The target is LolD, the ATP-binding protein of the bacterial lipoprotein-releasing system.

Target sequence: MSILIRANALSKSYGHLKVIDNISVEIESGKLIAIVGPSGAGKSTLLNLLGSLDKPDSGEVFFEGVSYKSLSDKKLAELKNRNIGFVFQFHHLLPEFTALENVAIPSMIAGVSRKKAEEQAAVWLEKVGLEHRLNHKPSELSGGEQQRVAIARALINNPKIVMADEPTGNLDSKNAEQISHLFQTLCSELGITFLIVTHNDSLAAMASKVISLRDGKIV

Starting minibinder: MSAEELLRLYFPDEDQREFIKRLVKAYYRRGASDPSYARIYSFFFPRELRVVFREFFEEFLRERRRR

Nothing here has been measured in a lab: every structure and every effect on binding is a model's prediction.

## Two aromatic rings

What do Tyr37Arg and Phe44Leu do to the starting binder, our first baseline? Predicted affinity decreases. Binder Tyr37 rests against target His92 and Leu94 and hydrogen-bonds to the Leu93 backbone, whereas arginine only grazes this loop, which may explain the decline. Position 44 makes little contact either way.

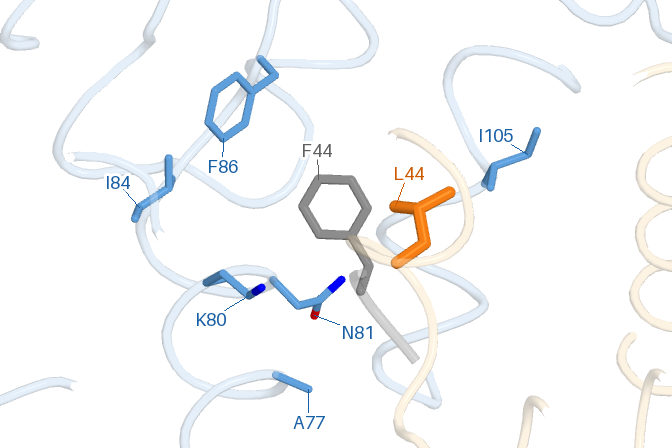
Phe44Leu near target Lys80, Phe86 and Ile105, with the old side chain gray, the new one orange and target residues blue. Only one of the repeated predictions is pictured each time, with dashes for its possible hydrogen bonds; the discussion ignores those that don't recur across predictions.

## Lysine at 23

How do Leu23Lys and Phe45Tyr fare? The modelled interface deteriorates sharply. Binder position 23 trades hydrophobic contact with target Ile105 for a salt bridge to Glu101, but also nears the target's positive Lys137, and the binder shifts. Its Tyr45 touches target Ile105 as well as Ile109.

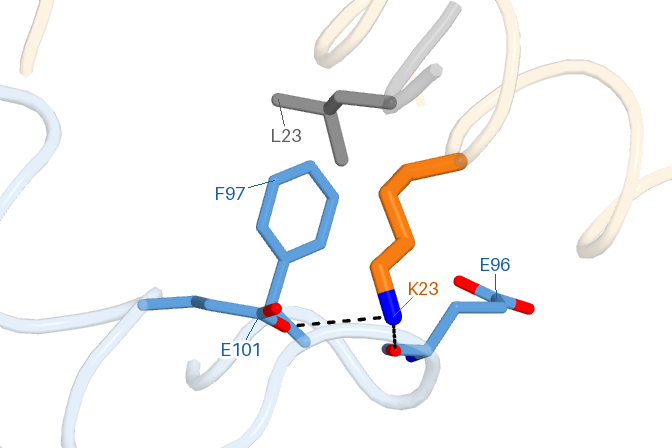
Leu23Lys beside target Glu96, Phe97 and Glu101, with the old binder overlaid on the new pose.

## Neighbors in a loop

What about Phe44Gly with Phe45Met? Predicted affinity increases, and this variant becomes the baseline. Binder Met45 keeps the contact with target Ile109, which Phe44 hardly reached. Elsewhere, binder Ile20 meets target Met108 and binder Tyr41 meets target Arg153. A slimmer, more flexible loop may let the helices settle, though neither mutation is tested alone.

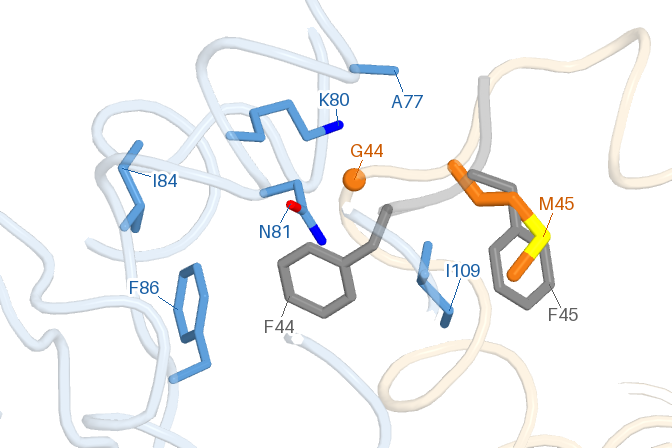
Phe44Gly and Phe45Met near target Ala77, Lys80, Asn81 and Ile109.

## Two charges made neutral

Do Asp15Ser and Arg30Asn help? The pair is inferior to the new baseline by the score. Binder Asn30 offers target Glu96 a hydrogen bond in place of a salt bridge, and binder Ser15 scarcely reaches target Arg114. Both mutations plausibly sacrifice attraction between opposite charges.

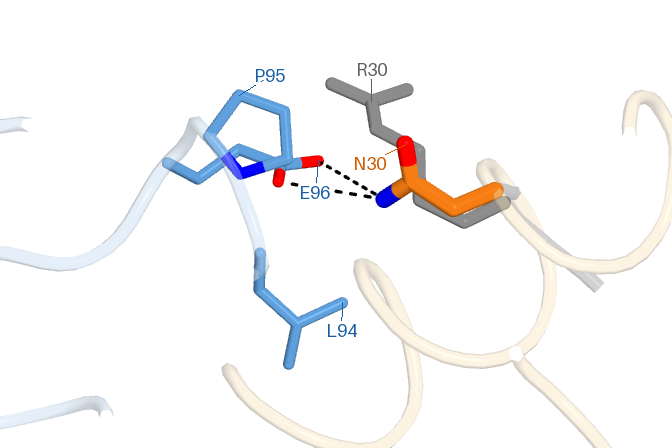
Arg30Asn beside target Leu94, Pro95 and Glu96.

## Leucine at 19

What follows from Phe19Leu and Asp34Glu? They are expected to reduce affinity greatly. The binder's Phe19 ring spans target Phe97, Glu101, Ile105, Met108 and Arg114. The smaller leucine keeps only the hydrophobic partners, and the binder moves. Its Glu34 finds no lasting contact.

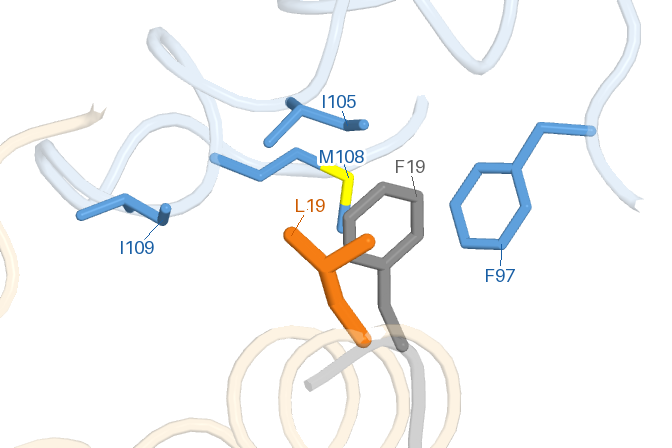
Phe19Leu among target Phe97, Ile105 and Met108, with the old binder overlaid on the new pose.

## Across two helices

How does the binder take Gln16Val, Ser36Gly and Ile40Leu? The modelled interface deteriorates. Valine cannot reproduce the hydrogen bonds from binder Gln16 to the target backbone at Met108, Gly111 and Val112. The pose changes, with binder positions 36 and 40 both leaving target His92, and the latter leaving Phe88 too.

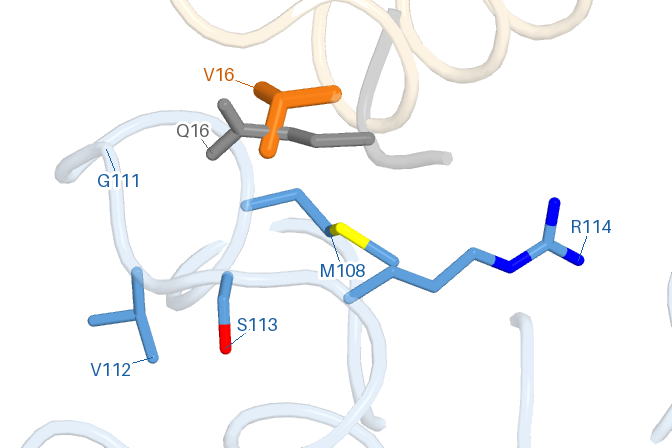
Gln16Val beside target Met108, Gly111, Val112 and Ser113.

## Aspartate at 41

Where do Gln16Ala, Tyr41Asp and Glu48Ile lead? Predicted affinity decreases. Binder Tyr41 lies against target Leu94 and Ile105 while hydrogen-bonding to Asn102, Arg153 and the His92 backbone; the short aspartate does none of this. The binder also loses Gln16's hydrogen bonds and Glu48's salt bridge to target Lys74, so the cause may be shared.

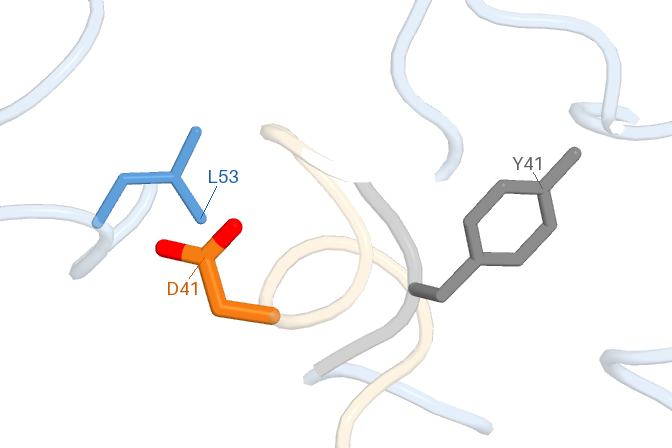
Tyr41Asp near target Leu53, with the old binder overlaid on the new pose.

## Glutamate at 41

And Gln16Ile with Tyr41Glu? This variant is far inferior by the score. Binder Ile16 touches target Met108, Ser113 and Arg114, but its side chain cannot hydrogen-bond. Binder Glu41 has no stable partner, suggesting that a negative charge cannot replace the ring, even with target Arg153 available.

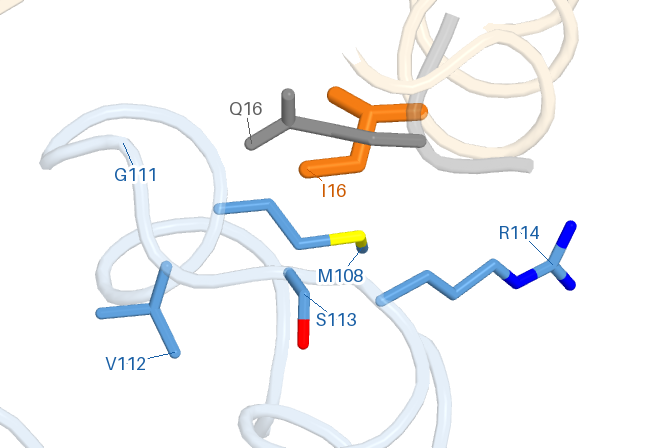
Gln16Ile beside target Met108, Ser113 and Arg114.

## One larger, one smaller

What happens with Phe11Trp and Arg30Gly? Together they are expected to reduce affinity. Binder Trp11 gains a hydrogen bond to the target's Met108 backbone, but binder Gln16 loses its own there. Glycine at 30 gives up packing against target Leu94 and Pro95, along with the Glu96 salt bridge.

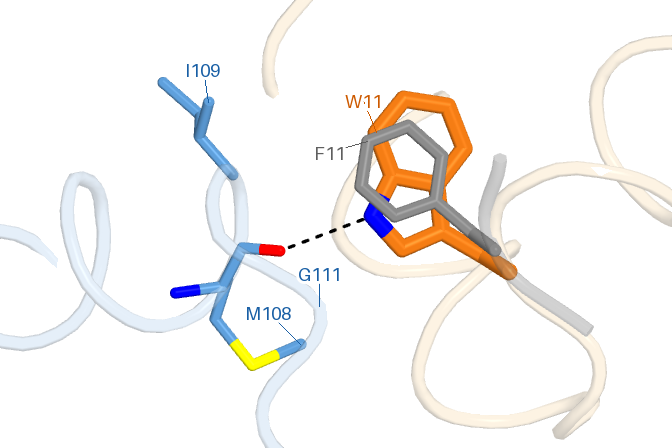
Phe11Trp near target Met108, Ile109 and Gly111.

## Tyrosine at 43

Do Ser36Gly and Phe43Tyr suit this surface? Predicted affinity decreases steeply. The binder's ring at 43 leaves target Leu53, Lys80, Ile84 and Phe86 for a site by Ile105, hydrogen-bonding to Arg153. This may unsettle its helix, since binder Gly36, Tyr37 and Ile40 all lose contacts.

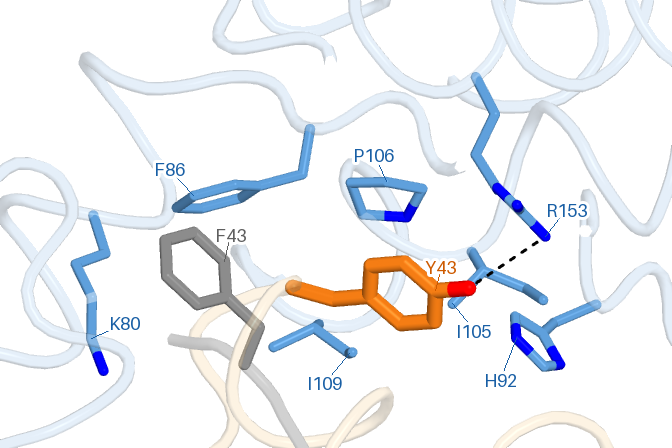
Phe43Tyr among target Lys80, Phe86, Ile105 and Arg153.

## Positions 22 and 41

What comes of Arg22Tyr and Tyr41Leu? The result is greatly inferior by the score. The model cannot place this binder reliably, so its contacts are unknown. Chemically, it can form neither Arg22's salt bridge to target Glu101 nor Tyr41's side-chain hydrogen bonds.

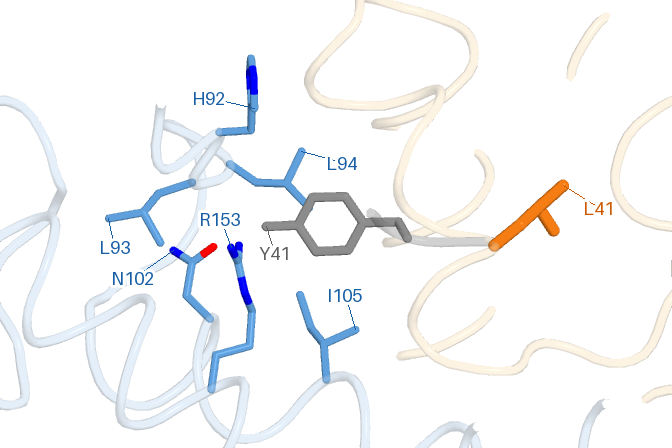
Tyr41Leu overlaid on the earlier pose, near target His92, Leu94, Asn102 and Arg153.

## Arginine at 41

How do Asp34Glu, Tyr41Arg and Phe43Tyr combine? The modelled interface deteriorates markedly. Binder Arg41 exchanges tyrosine's network for a hydrogen bond to the target's Leu53 backbone. Binder Tyr43 again sits by target Ile105 and Arg153, apparently without compensating, while binder Glu34 has no consistent partner.

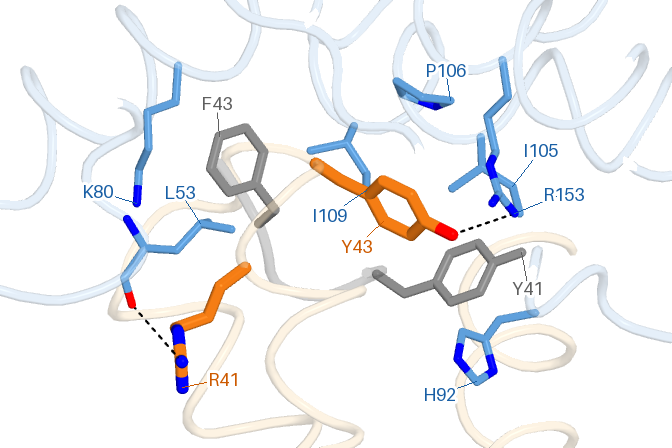
Phe43Tyr and Tyr41Arg among target Leu53, His92, Ile105 and Arg153.

## Positions 19, 34 and 40

What is the effect of Phe19Leu, Asp34Lys and Ile40Thr? Predicted affinity decreases substantially. No trustworthy pose emerges to explain why, although shrinking the binder's hydrophobic Phe19 and Ile40 together is a plausible cause.

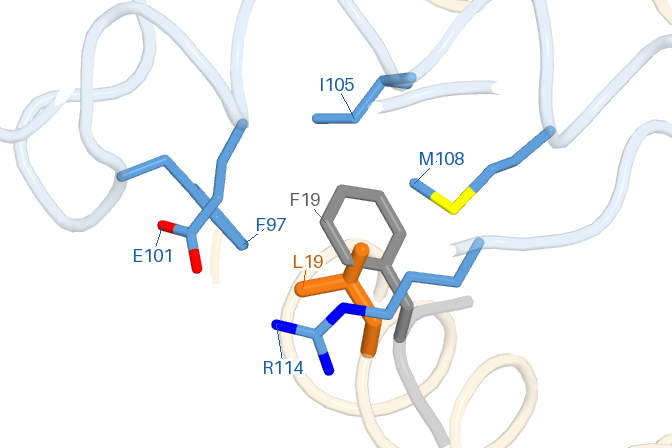
Phe19Leu with target Phe97, Glu101, Ile105, Met108 and Arg114.

## Serine at 43

Where do Tyr27Met, Ser36Gly and Phe43Ser take the design? The modelled interface improves, and all three join the baseline. Binder Ser43 gives up the ring's packing and hydrogen-bonds through its backbone to target Lys80. Binder Met27 and Gly36 merely brush target Leu94 and His92, respectively. These contacts do not clearly explain the gain.

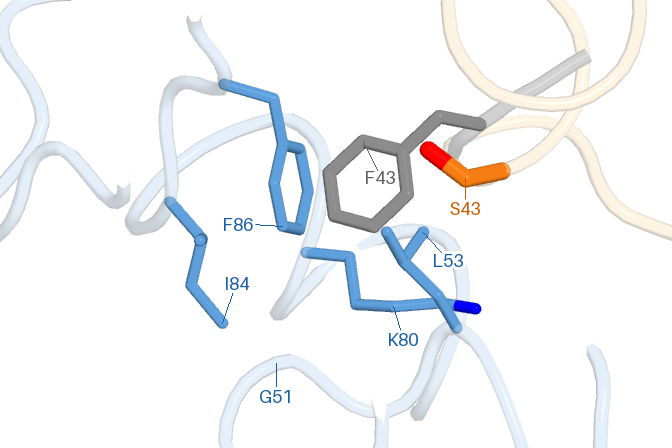
Phe43Ser near target Leu53, Lys80, Ile84 and Phe86.

## A valine and two glutamates

How do Phe19Val, Arg39Glu and Tyr41Glu compare with this baseline? They are expected to reduce affinity sharply. In an altered pose, binder Glu39 gains a salt bridge to target Arg153. That seems too little to offset binder Val19 losing target Phe97, Glu101 and Ile105, and binder Glu41 disengaging.

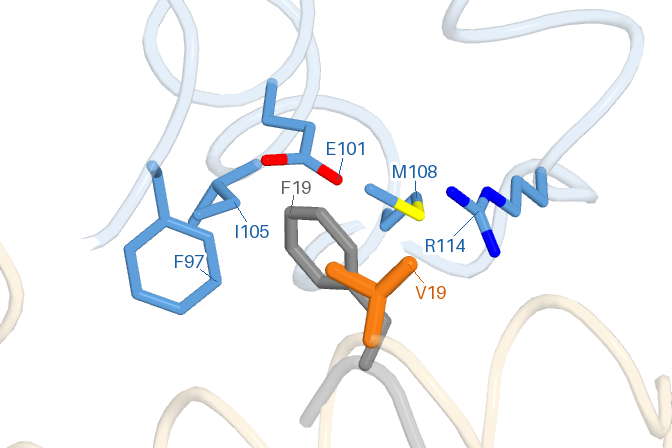
Phe19Val among target Phe97, Ile105, Met108 and Arg114.

## Positions 11, 26 and 41

What do Phe11Tyr, Ala26Lys and Tyr41Ser bring? By the score, this variant is far inferior. Its placement is too uncertain to read contacts from. Serine lacks the reach of binder Tyr41, and lysine may crowd the spot where binder Ala26 meets target Leu94.

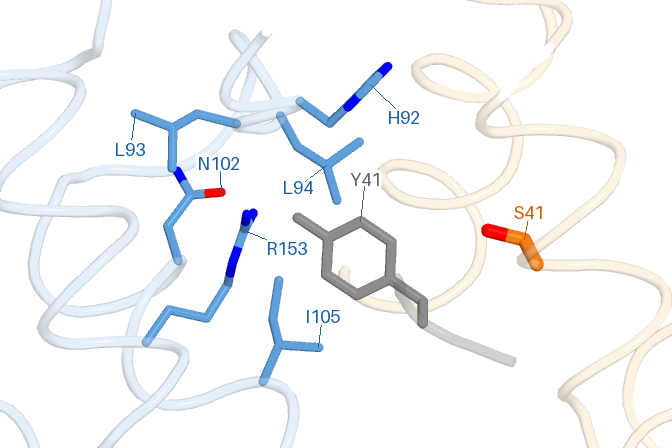
Tyr41Ser overlaid on the earlier pose, near target His92, Leu94, Ile105 and Arg153.

## What LolD asks of a binder

The best design carries Tyr27Met, Ser36Gly, Phe43Ser, Phe44Gly and Phe45Met. Its interface is confidently modelled, and it is far superior to the start by the score.

Final sequence: MSAEELLRLYFPDEDQREFIKRLVKAMYRRGASDPGYARIYSSGMPRELRVVFREFFEEFLRERRRR

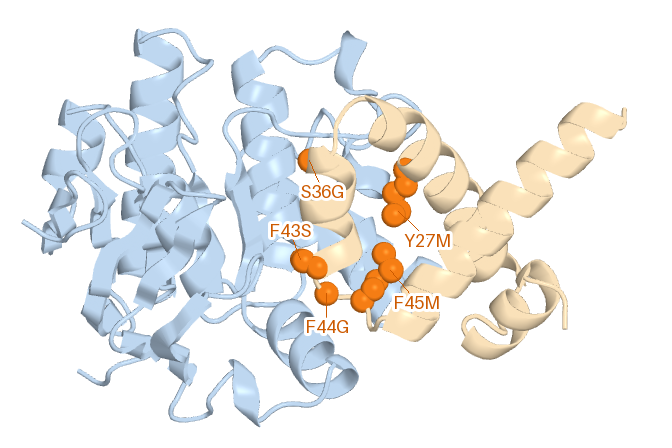
The final complex, with the target pale blue, the binder pale orange and side chains that differ from the start as orange spheres.

The predictions favor two aromatic anchors on the binder: Phe19 across target Phe97, Ile105 and Met108, and Tyr41 against target Leu94 and Ile105, with hydrogen bonds to Arg153 and the His92 backbone. Every variant replacing either falls behind, though always with other mutations, so individual roles are inferred.

Around these anchors, the favored binder has an amide at 16 for the target's Gly111 and Val112 backbone, and arginines at 22 and 30 for target Glu101 and Glu96. Its Leu23 supplies hydrophobic contact with target Ile105 and Ile109, while its Ala26, Tyr37 and Ile40 together cover target Leu94, His92 and Phe88.

At binder positions 43 and 44, the predictions favor designs with small residues, followed by methionine at 45. They argue against tyrosine at 43, charge at 23, 37 or 41, and smaller side chains at either anchor.